Mutating an antibody Fv against endopeptidase p60

The starting design is an antibody Fv that sits against loops and short helical stretches of the probable endopeptidase p60 from Clavibacter sp. All structures and binding effects described here are computed, and none is measured.

Target sequence: MAFAKKQVLARKPYVWGDEGPNTFDCSGLVYAAYRSAGLGWPNWDRLNSSLYFSYTKHVPLSQLEPGDLLFYSYKGTVNTIHHISIYAGNGMMWEANSKDKGLLFSNIYSVKGLMPYGGRV

Starting design: VH: EVQLVQSGAEVKKPGDSLKISCKGSGYTFTDYWIGWVRQKPGKGLEWMGIIRPSDSKTRYSPSSLGQVSISVDKSISTAYLQWSSLKASDTAMYYCARLMLIDDYSDSNFYYDYWGQGTLVTVSS VL: QSVLTQPPSVSAAPGQKVTISCSGSNSILGLFQASWYQQLPETAPKLLIYEDDERASGIPDRFSGSKSGTSATLGITGLQTGDEADYYCGTPDNNPTGYVFGTGTKVTVL

Backbone model:
Amino acid sequence: MAFAKKQVLARKPYVWGDEGPNTFDCSGLVYAAYRSAGLGWPNWDRLNSSLYFSYTKHVPLSQLEPGDLLFYSYKGTVNTIHHISIYAGNGMMWEANSKDKGLLFSNIYSVKGLMPYGGRV
Amino acid sequence: EVQLVQSGAEVKKPGDSLKISCKGSGYTFTDYWIGWVRQKPGKGLEWMGIIRPSDSKTRYSPSSLGQVSISVDKSISTAYLQWSSLKASDTAMYYCARLMLIDDYSDSNFYYDYWGQGTLVTVSS
Amino acid sequence: QSVLTQPPSVSAAPGQKVTISCSGSNSILGLFQASWYQQLPETAPKLLIYEDDERASGIPDRFSGSKSGTSATLGITGLQTGDEADYYCGTPDNNPTGYVFGTGTKVTVL
Repeated sequence: MAFAKKQVLARKPYVWGDEGPNTFDCSGLVYAAYRSAGLGWPNWDRLNSSLYFSYTKHVPLSQLEPGDLLFYSYKGTVNTIHHISIYAGNGMMWEANSKDKGLLFSNIYSVKGLMPYGGRV
Repeated sequence: EVQLVQSGAEVKKPGDSLKISCKGSGYTFTDYWIGWVRQKPGKGLEWMGIIRPSDSKTRYSPSSLGQVSISVDKSISTAYLQWSSLKASDTAMYYCARLMLIDDYSDSNFYYDYWGQGTLVTVSS
Repeated sequence: QSVLTQPPSVSAAPGQKVTISCSGSNSILGLFQASWYQQLPETAPKLLIYEDDERASGIPDRFSGSKSGTSATLGITGLQTGDEADYYCGTPDNNPTGYVFGTGTKVTVL
């Protein structure tokens, strides 16, 4: 959480395929944030959004806790997942959004296709 | 028109070095990763690795790691595949291909939309 | 390392329909979208289908893609002699930038 906030406040850019320290994509930010905190499973893997969905415990949106992962899909299916973020609490998230928008602190409904389950590491 | 034009066929001996090229045109070269794909005689396509031309960030398949080097010269929009010491088993057709994202937001899905014509490498004694 | 398995060959007469299956190890096609590539004899591969079922520019609608669970399918209707080629499925794999191609299917027009 603190790592993601720091990168957003520093206005770090979005670049596809990156996981820091200077540029991130959506799953790269999740990777770096968890690695910086010493969280996640042993040797915390650099995965993409669909793989993080596959390997996390799924929790209903009503049971989200800060640090849980949020997933977004075009068709409600795993293979159409296009985005991942870190839940910040109070309906808000930390995200690496896109090349044009960069890293943001935003409402969880501001990205299309929020899936009905988040992921708990 | 997007084009990837590769260097000509090569006939080499085991132990020779070799560097083959792939020149991109008709688009902004540094905006797209370039992948390399091997096809051994009578066999299927095998993904070897990719490079991001803007900063030379690379990824290799397990079978290619430590066996071949991928590089770019972005000033001339050209990617390279290079061996320090060829083996007979390196005999294959080598393709470069441009990586395309499904959109500006997705981190998960991509495909190869344009391909070079191929470079045949023959390694025999 | 992920594997995409295809039948080695299929054949049919002109005007007929063929289908080519692509099955992924480790449920990879349930996690990622499939693409299909055509390789005509002595030529480079060409993109046919991306995002499971979207045709690339200039590809006629007799080529179609579909996905069911962890299996992808390429369909070719109105088979023509010019369709005789090798066909490969492909998908991202366990690396955010890694990729895997299917084992390939030779289509023969009788």

Numbering runs sequentially along each chain. Binder residues carry the label VH or VL, and unlabelled residues belong to the target.

Target W16 is surrounded by VH W33, VH L99, VH L101, VH F110 and VL T97. Nearby, the basic residues VH R52, VH K57 and VH R59 form salt bridges with the acidic patch of D18 and E19. CDR-H3 reaches S27, S49, Y74 and N79, while CDR-L1 lies along the helix carrying S50 and L51. Each candidate is made from the best design so far, called the reference, and compared with it.

Q: VH W33 and VH L101 both rest against target W16. What happens with VH W33I+L101W?

A: Predicted binding is weaker, and the starting design remains the reference. The candidate cannot be placed reliably on the target, so its contacts are unknown. Shifting bulk around W16 may spoil the fit, but neither mutation can be blamed individually.

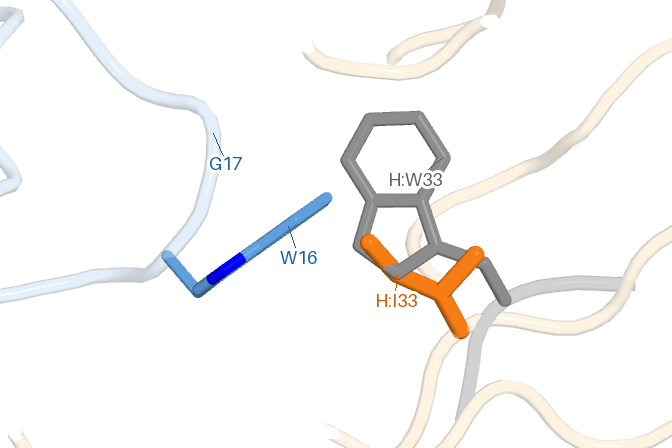
VH W33I near target W16 and G17, with the old side chain gray, the new one orange and target residues blue. The close-ups each come from a single predicted structure, whose polar contacts are dashed; the text counts only contacts that most of the models share.

Q: VL P96 in CDR-L3 lies against target R46. How does VL P96F fare?

A: Predicted binding is stronger, and this candidate becomes the reference. The phenylalanine keeps R46 and also reaches G17, so the larger ring probably helps by covering more surface. That appears to outweigh a loosened contact between VH L99 and W16 and the approach of VH D55 to the similarly charged D18.

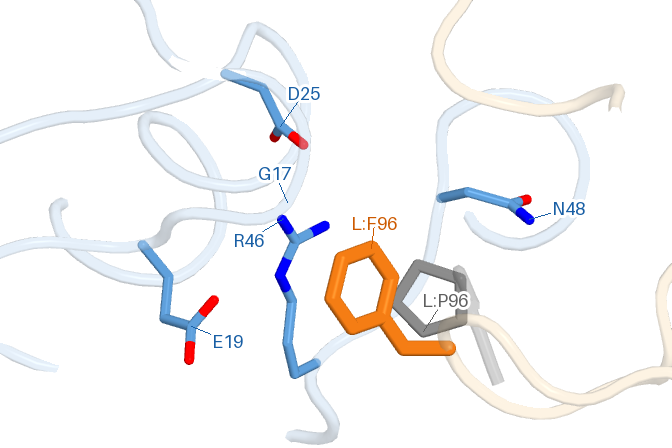
VL P96F with target G17, R46 and N48.

Q: VH N109 in CDR-H3 hydrogen-bonds to the backbone of target N79. What does VH N109Y do?

A: It is predicted to be deleterious and is dropped. The tyrosine lies along N79, T80 and I81, bonding to their backbone and to S50. However, VH S108 loses its bond to the S50 backbone, and VH D103 its packing with Y74. The ring may gain its contacts at the expense of the rest of the loop.

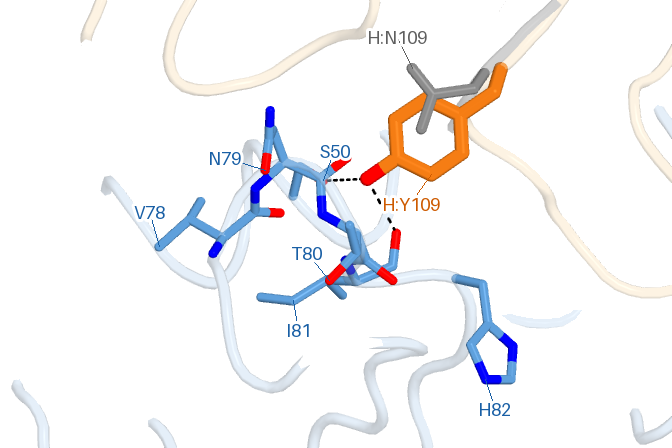
VH N109Y beside target S50, N79, T80 and I81.

Q: VH S108 in CDR-H3 hydrogen-bonds to the side chain and backbone of target S50. What follows from VH S108T?

A: The mutation is predicted to be beneficial and joins VL P96F in the reference. Threonine trades those bonds for one to the I81 backbone and nestles against N48, S49 and S50. Its extra methyl group plausibly fills a small space, and its branching may steady the loop.

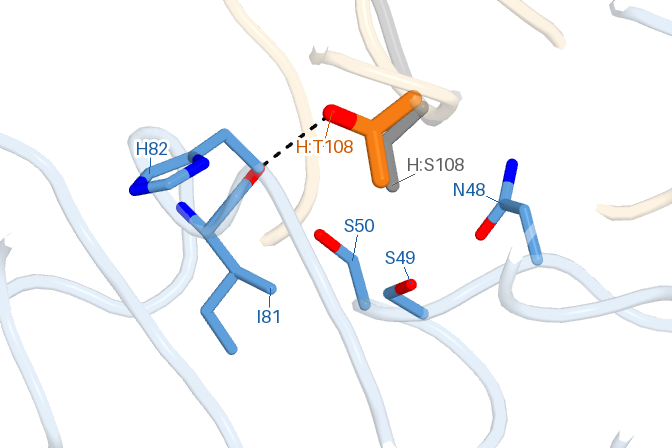
VH S108T among target N48, S49, S50 and I81.

Q: VH L101 in CDR-H3 and VL T97 in CDR-L3 each touch target W16. What is the effect of VH L101W + VL T97V?

A: Predicted binding is much weaker, so neither is kept. Both new residues still touch W16, and VH D55 moves close to the like charge of D18, which hardly explains so large a loss. The bulky tryptophan or the missing threonine hydroxyl could be responsible.

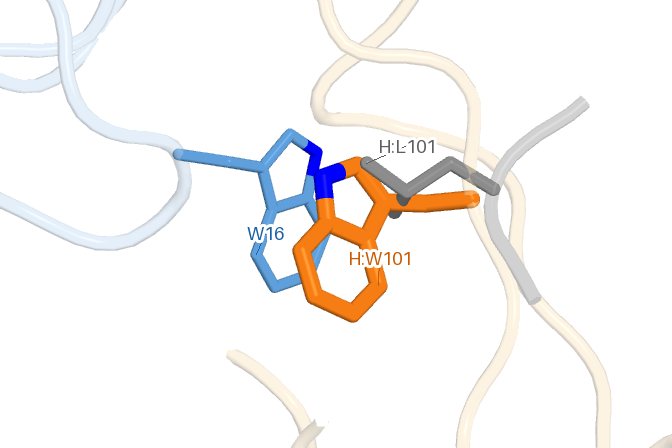
VH L101W next to target W16.

Q: VL L31 in CDR-L1 uses its backbone to hydrogen-bond to target S50. How does VL L31A compare?

A: This candidate has weaker predicted binding and is set aside. The backbone bond survives, but neighboring VL F32 loses contact with S50. The leucine side chain may help hold CDR-L1 in shape against the helix.

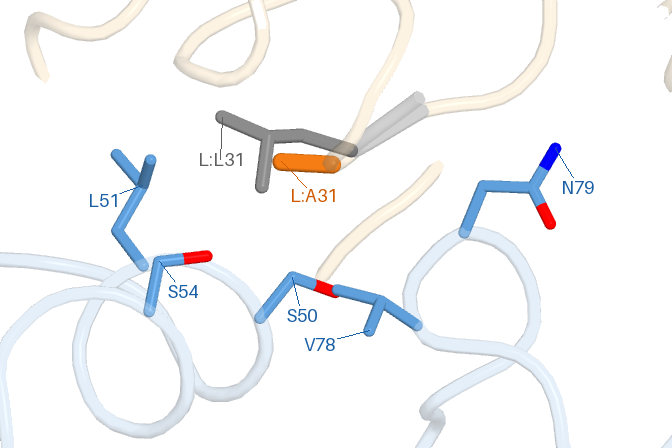
VL L31A with target S50, L51 and S54.

Q: VL N95 in CDR-L3 only grazes target L51. What comes of VL N95K?

A: It is predicted to be neutral, and the reference is unchanged. The lysine finds no lasting partner on the target. It probably points into solvent, where a charge is easily accommodated.

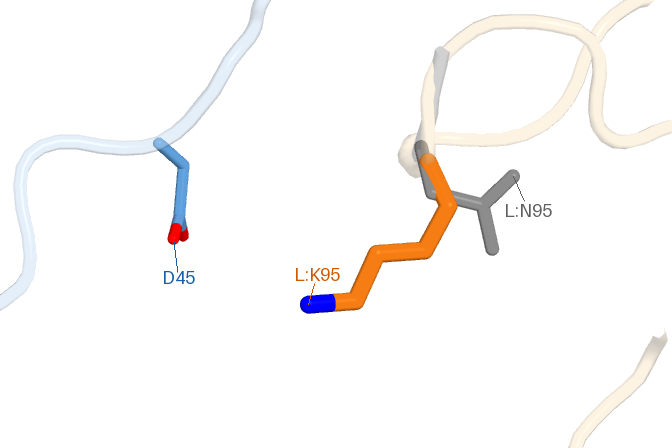
VL N95K shown with target D45.

Q: VH T108 fits against target N48, S49 and S50 and bonds to the I81 backbone. What about VH T108N?

A: Predicted binding weakens, so threonine stays. Asparagine keeps the I81 bond and adds hydrogen bonds to S49 and S50, but packs only against S50. Polar groups must shed water to form such bonds, so these may be worth less here than a close fit.

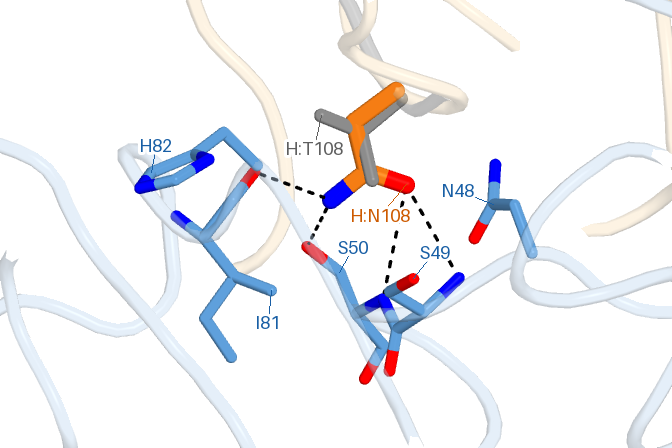
VH T108N among target N48, S49, S50 and I81.

Q: VH D107 in CDR-H3 hydrogen-bonds to target S27 and S49, touches C26, and sits near the like charge of D25. What does VH D107N bring?

A: It is predicted to be strongly deleterious and is discarded. Asparagine removes the apparent repulsion and bonds to D25, S27 and S49. Yet the S49 backbone bond and the C26 contact disappear, and VH T108 loses its packing with N48 and S49. The site seems to suit a carboxylate, which accepts hydrogen bonds through both oxygens.

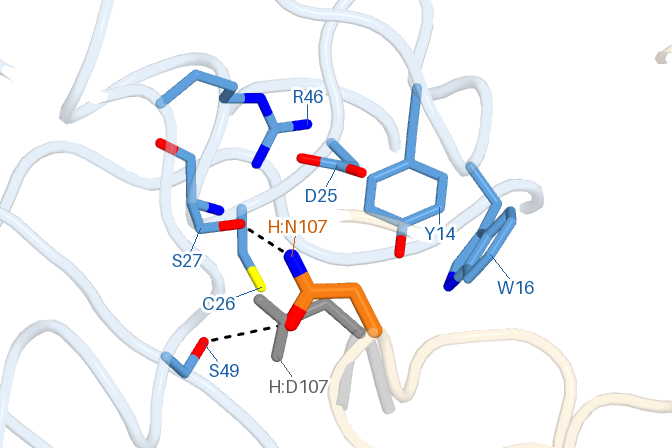
VH D107N with target D25, C26, S27 and S49.

Q: In CDR-H3, VH L99 now just brushes target W16, and VH Y105 leans on S98. How does VH L99F+Y105N turn out?

A: Predicted binding is stronger, and both mutations enter the reference. VH F99 packs against W16, although VH F110 ceases to. VH N105 keeps the S98 contact and bonds to Y14 through its backbone, while VL L31 now meets S54. Aromatic packing on W16 or a better-seated loop could explain the gain, but the two mutations cannot be separated.

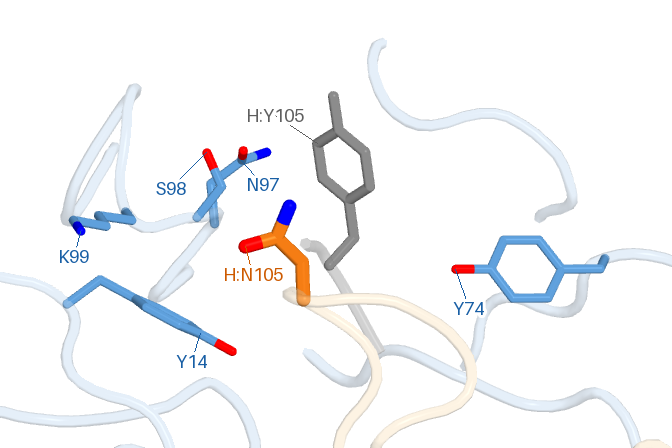
VH Y105N near target Y14, N97 and S98.

Q: VH L101 still lies against target W16. What happens with VH L101Y alone?

A: Predicted binding is far weaker, and leucine is retained. No dependable placement on the target emerges. Together with the candidates containing VH L101W, this suggests that a large aromatic ring does not fit on this side of W16.

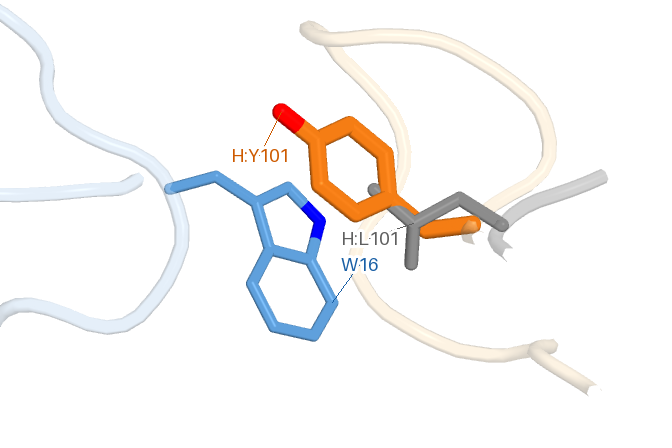
VH L101Y next to target W16.

Q: VH T108 has the same contacts with target N48, S49, S50 and I81 in the current reference. What does VH T108N do in this setting?

A: Again it is predicted to be deleterious and is not adopted. Asparagine bonds to S50 and the I81 backbone but gives up the threonine's packing. The bonds from VH D107 to H82 and from VL D52 to N79 also vanish, suggesting that the disturbance spreads.

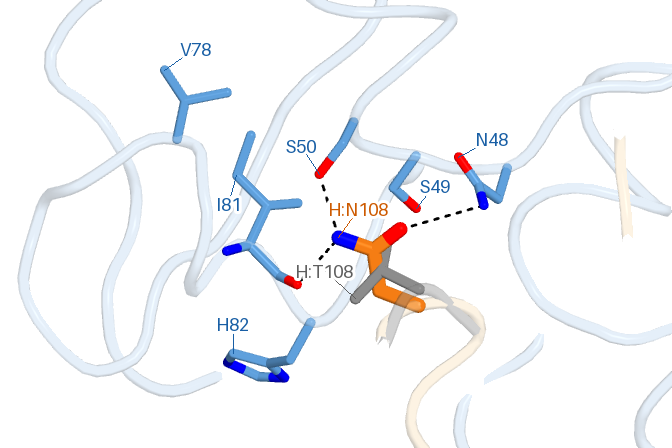
VH T108N with target N48, S49, S50, I81 and H82.

Q: VL L31 now touches target S54 as well as bonding to S50. How does VL L31A fare here?

A: Predicted binding is much weaker, so leucine stays. Alanine keeps the backbone bond but does not reach S54, and VL F32 again parts from S50. The penalty may be larger this time because the leucine makes a direct contact besides supporting its neighbor.

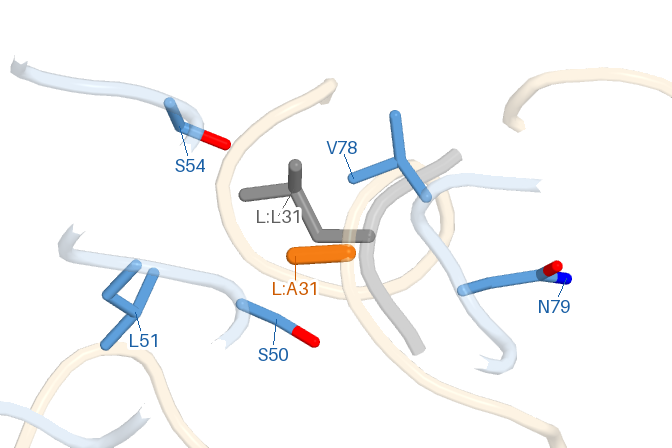
VL L31A beside target S50, L51 and S54.

Q: VL G30 in CDR-L1 makes only glancing contact with target V78 and N79. What results from VL G30P?

A: Predicted binding is about the same, and the reference keeps glycine. Proline skims the same residues, so this peripheral position seems to tolerate a stiffer backbone without profiting from it.

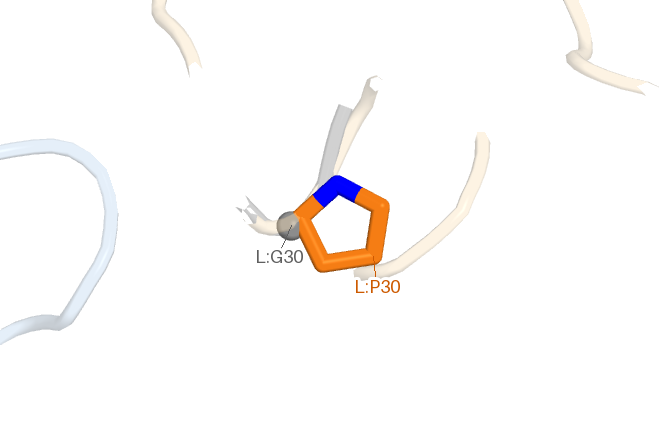
VL G30P, with no target residue near enough to draw.

Q: VH D104 in CDR-H3 lightly touches target Y14 and W16, while VH T108 contacts N48, S49, S50 and I81. What is the effect of VH D104P+T108N?

A: The pair is predicted to be deleterious and is left out. Proline remains as marginal a contact as aspartate. Asparagine bonds to S50 and I81 but packs only against N48, and the bond to the H82 backbone passes from VH D107 to VH S106. The loss resembles that of VH T108N alone, leaving the proline's own effect uncertain.

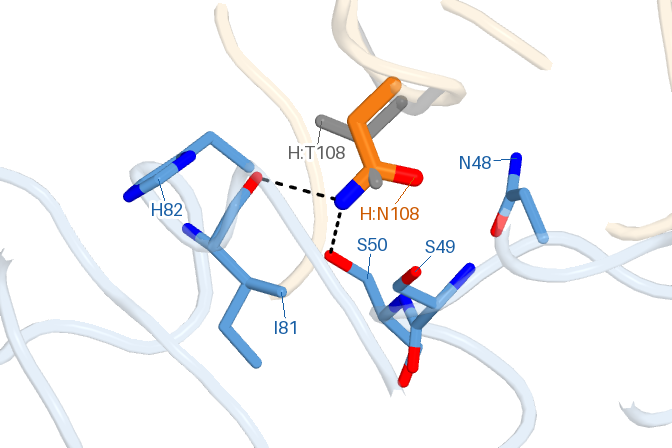
VH T108N near target N48, S50, I81 and H82.

Q: VH R52 in CDR-H2 forms a salt bridge with target D18 and bonds to the W16 backbone, while VL F96 now covers W16, G17 and R46. What does VH R52N + VL F96L do?

A: Predicted binding is far weaker, and the reference stands. The modelled complex is too uncertain to show new contacts. Asparagine lacks arginine's charge and reach, and leucine offers less surface than phenylalanine, so either or both could account for the loss.

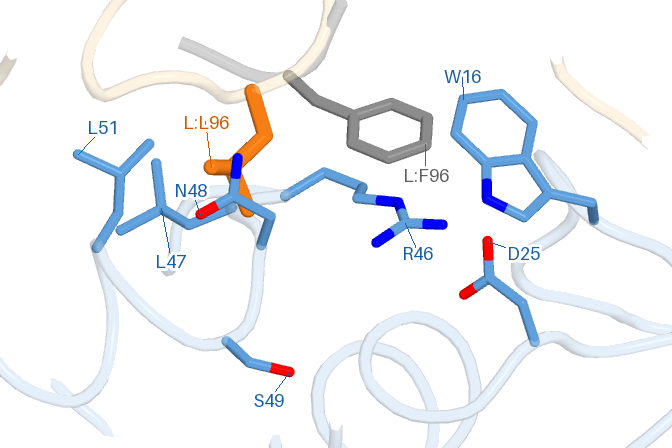
VL F96L overlaid on the earlier design's pose, with target W16, R46 and N48.

The best design overall carries VH L99F+Y105N+S108T and VL P96F. Its predicted binding is much stronger than that of the starting design, and its interface is modelled with moderate confidence.

Final design: VH: EVQLVQSGAEVKKPGDSLKISCKGSGYTFTDYWIGWVRQKPGKGLEWMGIIRPSDSKTRYSPSSLGQVSISVDKSISTAYLQWSSLKASDTAMYYCARFMLIDDNSDTNFYYDYWGQGTLVTVSS VL: QSVLTQPPSVSAAPGQKVTISCSGSNSILGLFQASWYQQLPETAPKLLIYEDDERASGIPDRFSGSKSGTSATLGITGLQTGDEADYYCGTPDNNFTGYVFGTGTKVTVL

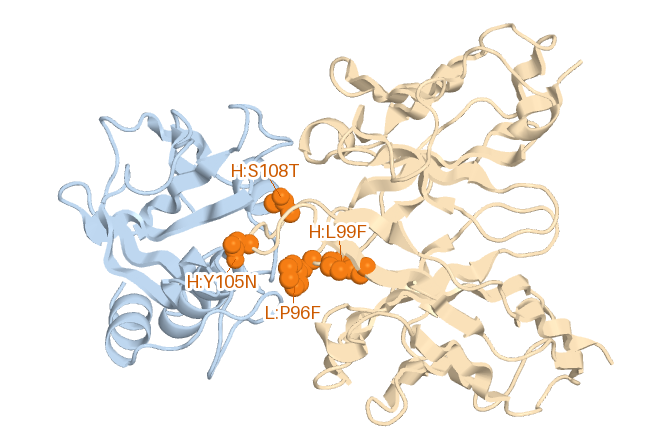
The whole final complex, with the target pale blue, the binder pale orange and side chains that differ from the start as orange spheres.

The predictions favor a binder that encloses target W16 with well-matched side chains: aromatic rings at VH 33, VH 99 and VL 96, with leucine at VH 101. The support for VH F99 comes only in combination with VH N105. Basic VH R52 and VH K57 complement D18 and E19, although neither is tested alone.

Around target S27 and the stretch from N48 to S54, the predictions favor a carboxylate at VH 107, a small branched threonine at VH 108 and a leucine at VL 31 beside VL F32. Asparagine is preferred to tyrosine at VH 109, facing N79. VL 30 and VL 95 appear tolerant of the mutations tried. The changes to avoid are large rings at VH 101 or VH 109, neutralizing VH D107, trimming VL L31, and trading the close fit of VH T108 for extra hydrogen bonds.